A minibinder against a NADAR domain-containing protein from Glomeraceae

The binder covered a surface of this NADAR domain-containing protein made of strand, loops and helices, where aromatic and small side chains lay alongside charged ones. The binder was a helical protein of 64 residues. Structures and outcomes alike were computed, and every effect on binding reflects a model's judgement of the interface, not a measurement.

Target sequence: MEKSVIKFYGVGNKWGEFSNFFKAEILIDEETWSTTEHYFQAQKFPSQPEIQQKIRNFAEPGQAAKFSRKHSGLRSDWEQIKDGVMRNALIAKFTQHQDLKEKLLSTGDAELVEASPTDSYWGNATRSDGSEGFNKLGRLLMEIRETLANEQQE

Starting binder: EMSEFAMRYSYLKQEIKFLIAVEDDPEEIEELLRRLERLDPDDEEASKKEFNEIVKELRKYVTR

Modelled complex:
């Protein structure tokens, strides 16, 4: 049995739909977000609704990310909950956009890897000990793919 | 038929360009781009040490 590997990175490249920067409006808890990145960054500041609205209103996800990196007040439990935040965003993205759902399902059982040149947690960038990054984004996408495939059988 | 290193080089170049477009004062990031452009994406052995230094310096601008 052979398993292919799909490496993705950047909205303008092949499989760019899997990027958190890909423009795909999502609705979560009665609020719309232009990208999963906007949502992810805003959840860092749950007690600051004016900051969340500023993050939400950036035209580009890179602006949201830059602002969030520089803003103080990151929730103290961020490291414990950030995977769940990403999962919520990705579920919304791939359930609320039929074309994106179909694109994800079309990858079959391929390994999905975020080939980030810098991120060793979400992507596969080399860690300081020389090992490959954790690829948590790819792992979440594969979990969501499995869930969607099972629901489609219904 | 791009090698794994050439692919990583291309993606790092894209990331640096995105950061230049986003940052208000991108001078340090622009220097990282010039350093990257001096590397040969087809010669990993010659390039990999400096490539890794560029990645290390760029990480302070990455929010993930």
């Amino acid at each position: 049995m052979e398993k292919s590997v799909i490496k993705f990175y950047g909205v303008g490249n092949k499989w760019g739909e899997f990027s958190n920067f890909f423009k795909a409006e999502i609705l979560i808890d009665e609020e719309t977000w232009s990208t999963t990145e906007h949502y992810f960054q805003a959840q860092k500041f749950p007690s600051q609704p004016e900051i969340q609205q500023k993050i939400r209103n950036f035209a580009e996800p890179g602006q949201a990310a830059k602002f969030s990196r520089k803003h103080s007040g990151l929730r103290s439990d961020w490291e414990q909950i950030k995977d769940g935040v990403m999962r919520n965003a990705l579920i919304a993205k791939f359930t609320q956009h039929q074309d994106l759902k179909e694109k994800l399902l079309s990858t079959g059982d391929a390994e999905l890897v975020e080939a980030s040149p810098t991120d060793s947690y979400w992507g596969n960038a080399t860690r300081s000990d020389g090992s490959e990054g954790f690829n948590k984004l790819g792992r979440l996408l594969m979990e969501i793919r499995e869930t969607l495939a099972n629901e489609q059988q219904e | 038929e791009m090698s794994e290193f050439a692919m990583r080089y291309s993606y790092l170049k894209q990331e640096i360009k995105f950061l230049i477009a986003v940052e208000d004062d991108p001078e340090e990031i622009e220097e990282l781009l010039r350093r990257l452009e001096r590397l040969d994406p087809d010669d990993e052995e010659a390039s990999k040490k400096e490539f890794n230094e560029i990645v290390k310096e760029l990480r302070k601008y990455v929010t993930r």

Each round was built on the current lead, the best design so far, and compared with it. Replaced residues always belong to the binder, and the partners they touched belong to the target.

Round 1. Leucine 12 was changed to isoleucine and glutamate 23 to tyrosine. Leu12 had rested on the target's Pro117, while Glu23 lay against Lys66 and formed salt bridges with Arg69 and Lys70. Predicted binding was far weaker, and no reliable complex emerged. Removing an acid from this basic patch may have been costly, as may branching the side chain at position 12.

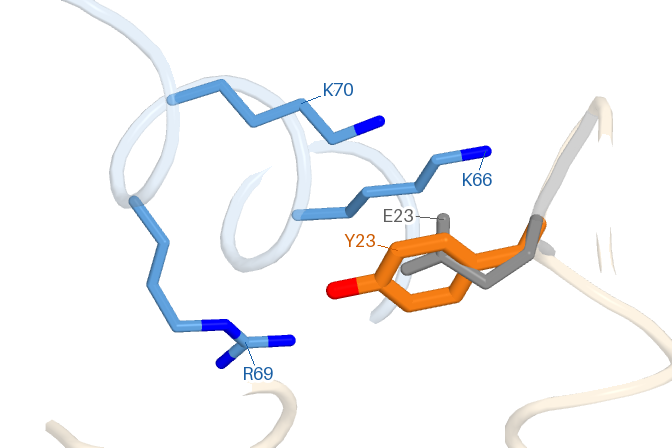
Glutamate 23 to tyrosine near target Lys66, Arg69 and Lys70, with the old side chain gray, the new one orange and the target's residues blue. These views use one predicted model apiece and draw its polar contacts as dashes; the text goes by what most predictions agree on, which may be fewer bonds.

Round 2. The replacements were arginine 8 to proline, lysine 60 to arginine, tyrosine 61 to threonine and valine 62 to alanine. Arg8 had grazed Pro117 and Thr126, Lys60 had grazed Arg69, Tyr61 had a backbone hydrogen bond to Arg69, and Val62 leaned on Thr118. The modelled interface deteriorated sharply, leaving the binder's placement uncertain. Proline could have disrupted the first helix.

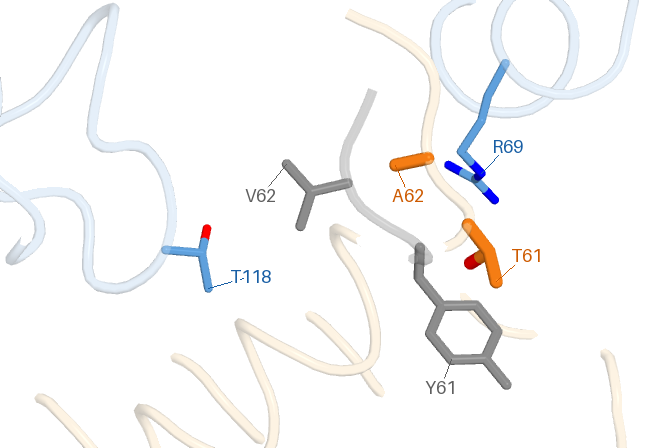
Valine 62 to alanine and tyrosine 61 to threonine, overlaid on the earlier pose, with target Arg69 and Thr118.

Round 3. Glutamate 4 became serine, aspartate 24 asparagine, tyrosine 61 phenylalanine and arginine 64 glutamine. Glu4 had paired with Lys7 and Asp24 with Lys66, Tyr61 bonded through its backbone to Arg69, and Arg64 paired with Glu114 and Asp119 beside Trp122. Predicted affinity was much lower, with no dependable pose. The combined loss of complementary charges was a plausible cause.

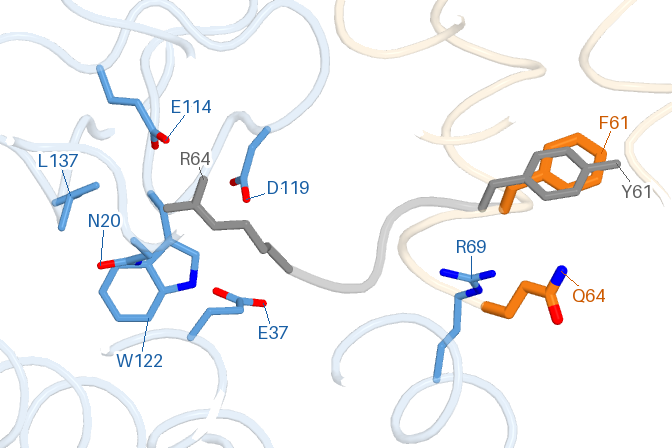
Arginine 64 to glutamine and tyrosine 61 to phenylalanine, overlaid on the earlier pose, near target Arg69, Glu114, Asp119 and Trp122.

Round 4. Valine 22 and lysine 60 were each changed to aspartate. Val22 had packed against Lys66 and bonded to it through the backbone, whereas Lys60 only brushed Arg69. The pair was predicted to weaken binding greatly, and the model could not place the binder with confidence. Despite the basic neighbours, aspartate may have been a poor substitute for nonpolar packing, and it also suits helices badly.

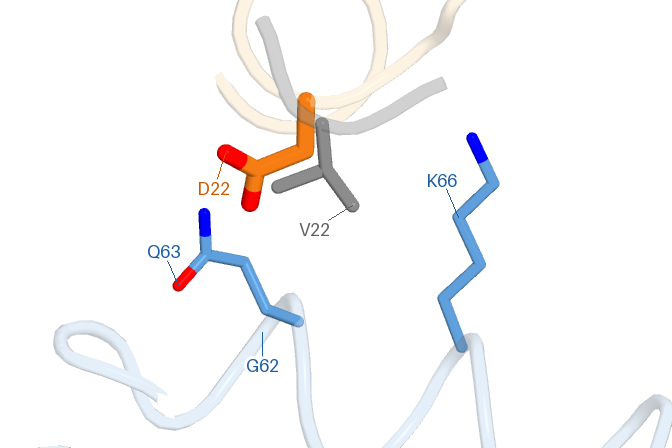
Valine 22 to aspartate, with target Gly62, Gln63 and Lys66.

Round 5. Leucine 12 and glutamine 14 became histidine, valine 55 became serine and threonine 63 methionine. The old residues had touched Pro117, Asn13, Thr118 and Arg69 respectively, Gln14 by a hydrogen bond and the others by packing. A large drop in affinity was predicted, and no trustworthy arrangement was found. Polar groups at positions 12 and 55 may have fitted the Pro117–Thr118 loop poorly.

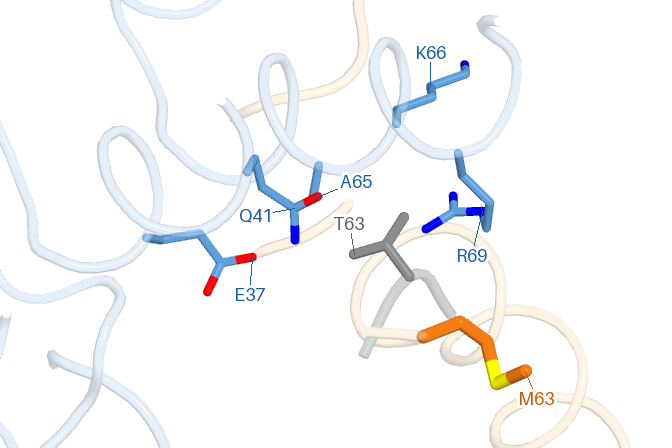
Threonine 63 to methionine, with target Gln41, Ala65 and Arg69.

Round 6. Valine 22 was changed to isoleucine and arginine 64 to tyrosine. Val22 had lain against Lys66, and Arg64 had engaged Glu114, Asp119 and Trp122. Predicted binding was far stronger, and this design became the current lead. Ile22 kept the backbone bond to Lys66 and reached Gly62, while Tyr64 packed against Tyr121 and made a backbone hydrogen bond to Trp78. Elsewhere the binder's Asp24 gained Lys70, Leu58 gained Thr118 and Val62 gained Asp119, although Glu15 lost its packing with Tyr9 and Arg59 its bond to Thr118. Better nonpolar coverage probably helped, but neither replacement was tested alone.

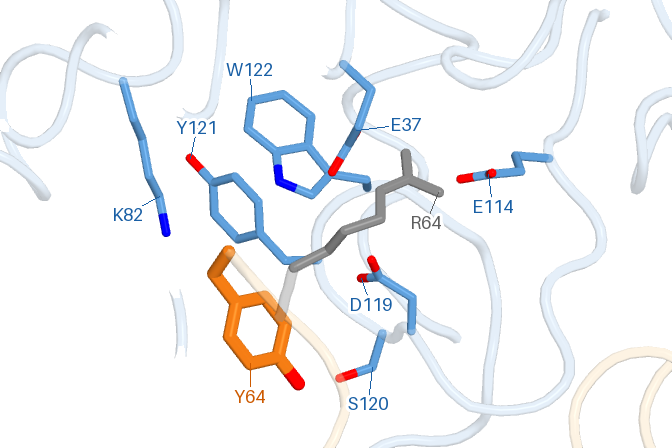
Arginine 64 to tyrosine, with target Glu114, Asp119, Tyr121 and Trp122.

Round 7. The replacements were methionine 7 to isoleucine, leucine 12 to proline, valine 55 to alanine and tyrosine 61 to proline. Met7 had packed against Lys7, Leu12 against Pro117 and Val55 against Thr118, with Tyr61 just reaching Arg69. The set was expected to reduce affinity severely and gave no credible pose. Proline lacks the amide hydrogen a helix needs, so the first and third helices may both have suffered.

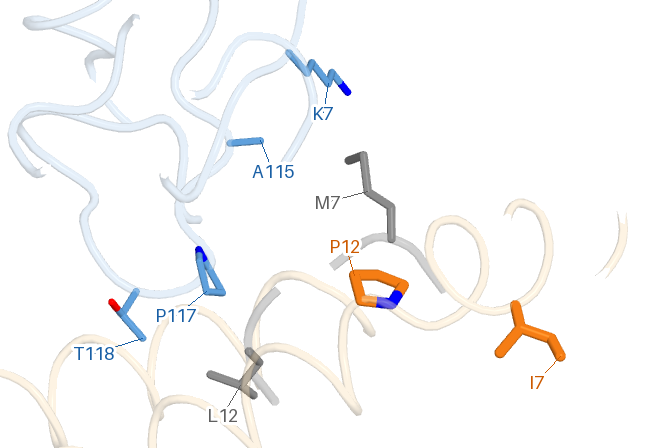
Leucine 12 to proline and methionine 7 to isoleucine, overlaid on the earlier pose, with target Lys7, Ala115, Pro117 and Thr118.

Round 8. Glutamate 4 became aspartate, tyrosine 61 phenylalanine, threonine 63 glutamate and tyrosine 64 arginine. Glu4 had paired with Lys7, Tyr61 had skimmed Arg69, Thr63 had bonded to Gln41 and touched Ala65 and Arg69, and Tyr64 had contacted Trp78 and Tyr121. The modelled interface deteriorated greatly. Asp4 kept the salt bridge and Phe61 made a backbone bond to Arg69, but Glu63 made little contact. Arg64 bonded to the backbone of Ser68 and His71, close to the like charge of Lys44. The binder's Glu23 and Asp24 both lost Lys70, so a less favorable arrangement of charges may have contributed.

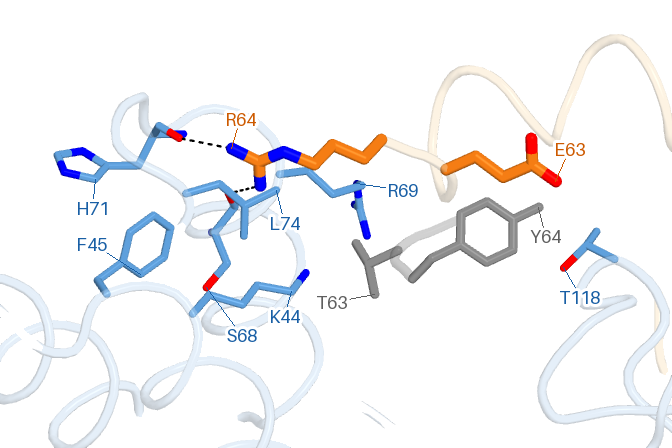
Tyrosine 64 to arginine and threonine 63 to glutamate, with the old binder overlaid on the new pose, near target Lys44, Ser68, Arg69 and His71.

Round 9. Tyrosine 11 was changed to asparagine and tyrosine 64 to arginine. Tyr11 had covered Tyr9, Ala115 and Pro117, and Tyr64 had met Trp78 and Tyr121. Predicted affinity was lower. Asn11 still touched Tyr9 and Pro117 and bonded to the backbone of Ala115, while Arg64 returned to Glu114, Asp119 and Trp122. The contacts gained in round 6 by the binder's Asp24, Leu58 and Val62 vanished, which perhaps outweighed the restored salt bridges.

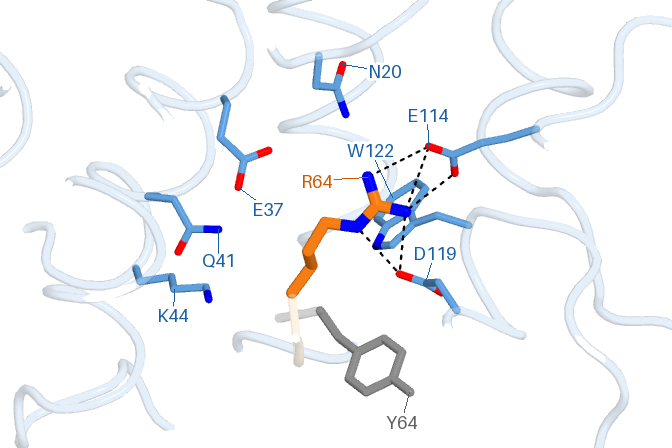
Tyrosine 64 to arginine, with target Glu114, Asp119 and Trp122.

Round 10. Glutamine 14 and leucine 58 became isoleucine, glutamate 15 aspartate and phenylalanine 18 tyrosine. Gln14 had bonded to Asn13, Glu15 to Tyr9 and Thr118, and Phe18 had packed against Phe21 and Gly62, Leu58 against Thr118. Predicted binding was essentially unchanged, so the current lead stayed. Tyr18 added hydrogen bonds to Glu60 and the Gly62 backbone, and Ile58 kept Thr118. However, Ile14 lost the bond to Asn13 and Asp15 held only Tyr9, so gains and losses may have cancelled.

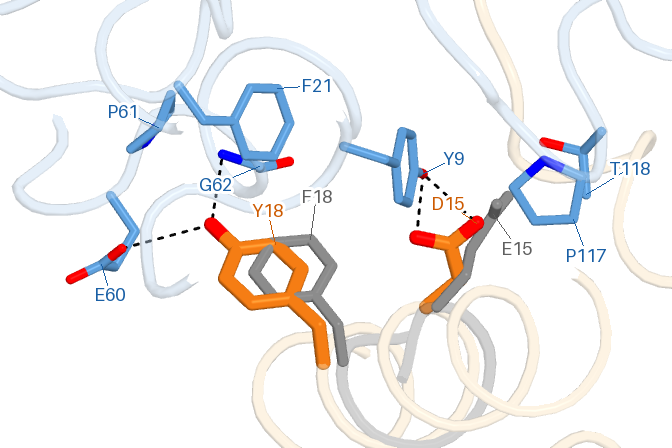
Glutamate 15 to aspartate and phenylalanine 18 to tyrosine, with target Tyr9, Phe21, Glu60, Gly62 and Thr118.

Round 11. The replacements were tyrosine 11 to asparagine, valine 55 to isoleucine, lysine 60 to proline and tyrosine 64 to arginine. Tyr11 had lain on Tyr9, Ala115 and Pro117, Val55 on Thr118, Lys60 at the edge of Arg69, and Tyr64 by Trp78 and Tyr121. Together they were predicted to weaken binding. Asn11 behaved as in round 9, but the other new residues made only glancing contacts. The binder also lost its salt bridges to Lys70 and the packing of Leu58 on Thr118, suggesting a looser fit.

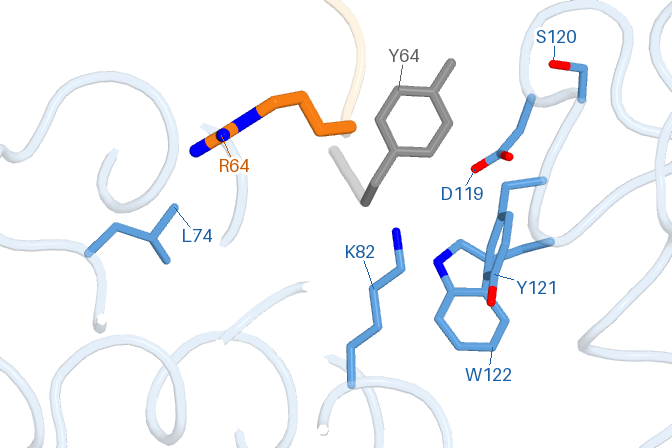
Tyrosine 64 to arginine, with target Asp119, Tyr121 and Trp122.

Round 12. Glutamine 14 became isoleucine, glutamate 15 histidine, phenylalanine 18 leucine and lysine 60 arginine. Gln14 had bonded to Asn13 and Glu15 to Tyr9 and Thr118, while Phe18 spanned Phe21 and Gly62 and Lys60 brushed Arg69. Predicted affinity fell steeply. His15 preserved the hydrogen bonds and Arg60 stayed peripheral, but Ile14 hardly met the target and Leu18 no longer reached Gly62. The binder's Tyr11 lost Pro117 and Val55 lost Thr118. Crowding by histidine or the missing ring at position 18 could have been responsible.

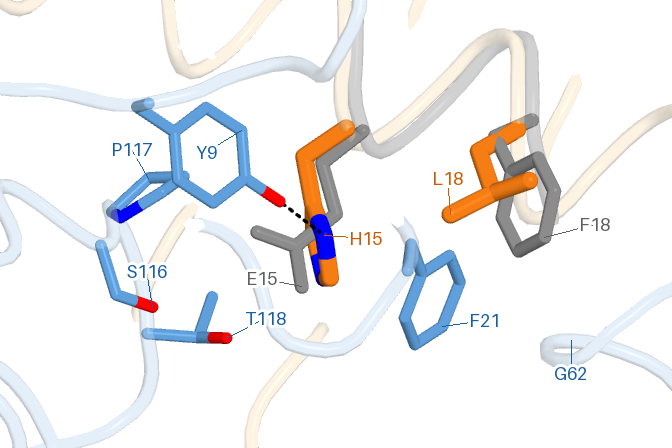
Glutamate 15 to histidine and phenylalanine 18 to leucine, with target Tyr9, Phe21, Gly62, Pro117 and Thr118.

Round 13. Glutamate 15 was changed to alanine, phenylalanine 18 to tyrosine, threonine 63 to serine and tyrosine 64 to arginine. Glu15 had bonded to Tyr9 and Thr118, and Phe18 had covered Phe21 and Gly62. Thr63 had touched Gln41, Ala65 and Arg69, and Tyr64 had touched Trp78 and Tyr121. The modelled interface improved, making this the current lead. Ala15 packed against Tyr9, Tyr18 bonded to Glu60 and the Gly62 backbone, and Ser63 and Arg64 made backbone bonds to Arg69 and Lys44 respectively. The binder's Ile22 gained Gln63 but lost its bond to Lys66, Glu23 shifted its charge pairing to Lys66, and Arg59 regained the Thr118 backbone. Tyr18 may have helped, but the same bonds had brought no net gain in round 10, so credit belonged to the combination.

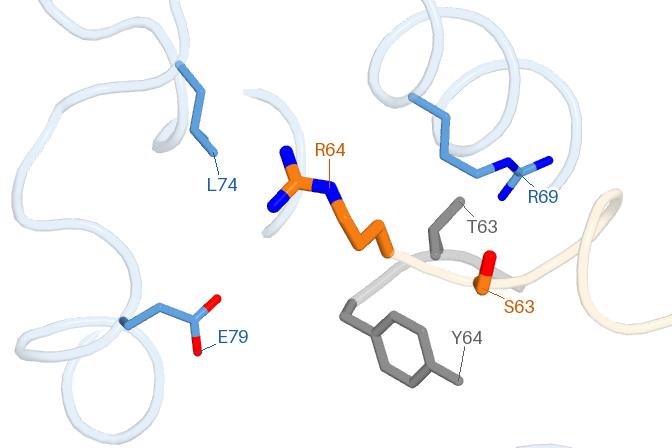
Tyrosine 64 to arginine and threonine 63 to serine, with the old binder overlaid on the new pose, near target Arg69, Leu74 and Glu79.

Round 14. Tyrosine 11 became asparagine and tyrosine 61 phenylalanine. Tyr11 had rested on Tyr9, Ala115 and Pro117, and Tyr61 had a backbone bond to Arg69. Predicted affinity stayed about level, and the current lead was kept. Asn11 traded packing on Ala115 for a bond to its backbone, and Phe61 retained Arg69. This apparent tolerance suggested that Asn11 was not the main problem in rounds 9 and 11, though the background differed.

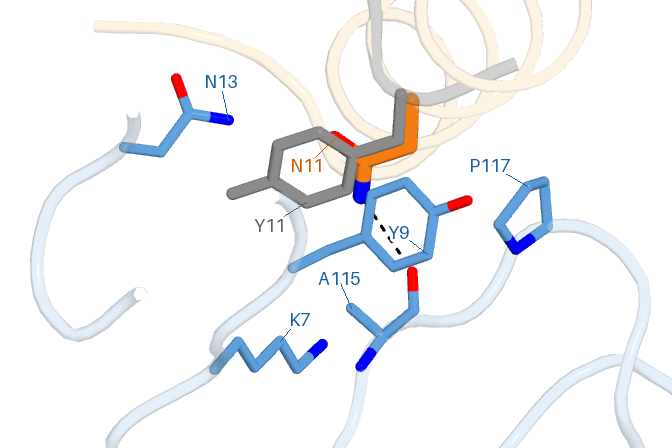
Tyrosine 11 to asparagine, with target Tyr9, Ala115 and Pro117.

Round 15. The replacements were leucine 12 to methionine, glutamate 23 to lysine, tyrosine 61 to aspartate and arginine 64 to glycine. Leu12 had touched Pro117, Glu23 had paired with Lys66, and Tyr61 and Arg64 had made backbone bonds to Arg69 and Lys44. Predicted binding was much weaker, with no convincing pose. Repulsion between the new lysine and the target's basic patch was one likely contributor.

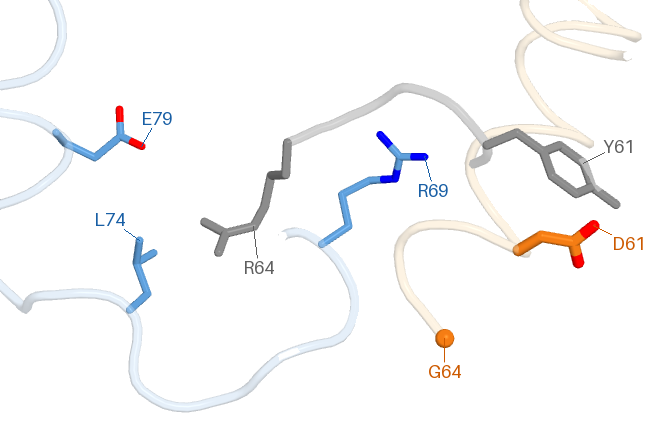
Arginine 64 to glycine and tyrosine 61 to aspartate, overlaid on the earlier pose, with target Arg69, Leu74 and Glu79.

Round 16. Valine 55 was changed to isoleucine and tyrosine 61 to phenylalanine. Val55 had packed against Thr118, and Tyr61 had bonded to Arg69 through its backbone. The modelled interface was scarcely altered, and neither replacement was adopted. Phe61 kept its bond, which needs no side-chain hydroxyl. Ile55 only skimmed Pro117 and Thr118, and the binder's Tyr11 lost Pro117, but Leu58 settled on Thr118, perhaps compensating.

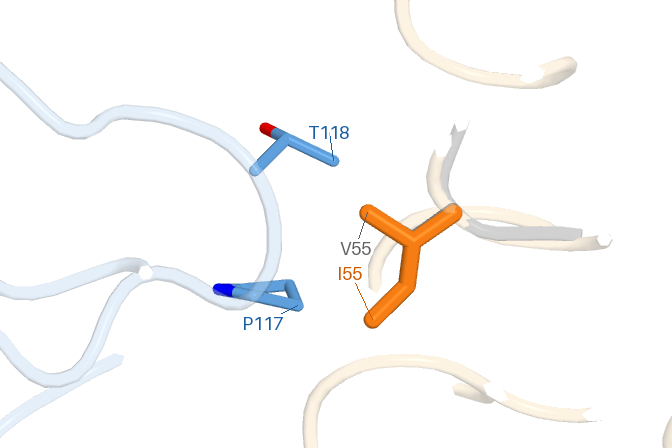
Valine 55 to isoleucine, with target Pro117 and Thr118.

Round 17. Glutamate 4 became proline, arginine 8 lysine, tyrosine 11 phenylalanine and leucine 12 asparagine. Glu4 had paired with Lys7, Arg8 had grazed Pro117, Leu12 had packed against it, and Tyr11 had covered Tyr9, Ala115 and Pro117. The changes were expected to reduce affinity greatly, and the binder could not be placed reliably. The lost salt bridge and a polar residue facing Pro117 were both possible causes.

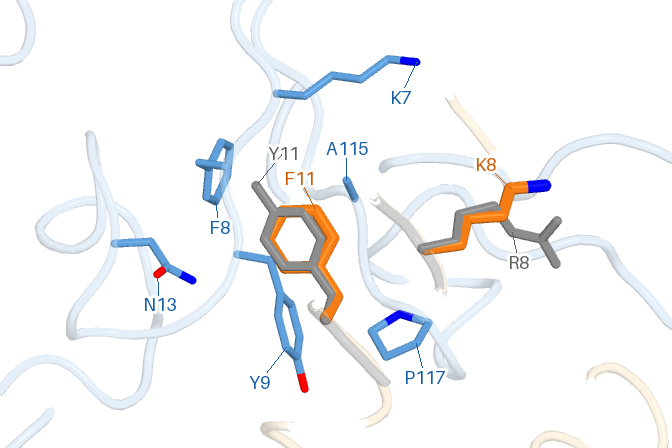
Tyrosine 11 to phenylalanine and arginine 8 to lysine, overlaid on the earlier pose, with target Lys7, Tyr9, Ala115 and Pro117.

The best design came from round 13, with a confidently modelled interface and far stronger predicted binding than the start. It carried Ile22 from round 6 together with Ala15, Tyr18 and Ser63, while position 64 had returned to arginine.

Final binder: EMSEFAMRYSYLKQAIKYLIAIEDDPEEIEELLRRLERLDPDDEEASKKEFNEIVKELRKYVSR

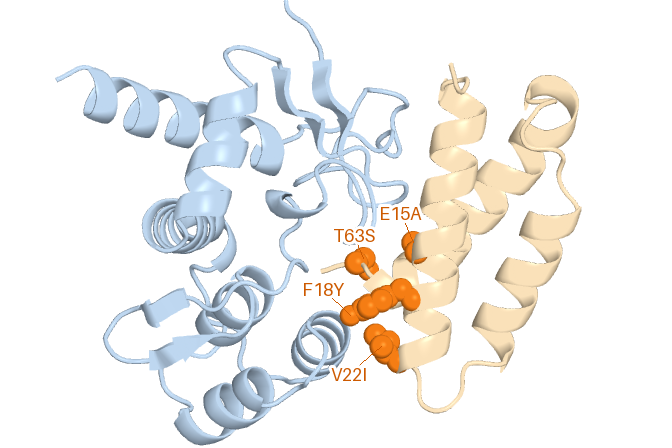
The whole final complex, with the target pale blue, the binder pale orange and the side chains that differ from the start as orange spheres.

The predictions favored a binder whose first helix carried most of the packing: Leu12 on the target's Pro117, Tyr11 or asparagine beside Tyr9 and Ala115, a small Ala15 on Tyr9, an aromatic Tyr18 across Phe21, Glu60 and Gly62, and a nonpolar Ile22 by Gly62 and Gln63. They favored acids at binder positions 4, 23 and 24, facing the target's Lys7 and Lys66. On the third helix, nonpolar residues at 55 and 62 covered the target's Thr118, and Arg59 bonded to the backbone of Thr118 and Thr126. Binder position 61 accepted tyrosine or phenylalanine, and the preference at 64 appeared to depend on context. The predictions disfavored designs that put proline in a helix, removed those acids, placed aspartate at 22 or replaced Leu12, though each of these changes was only ever tried alongside others.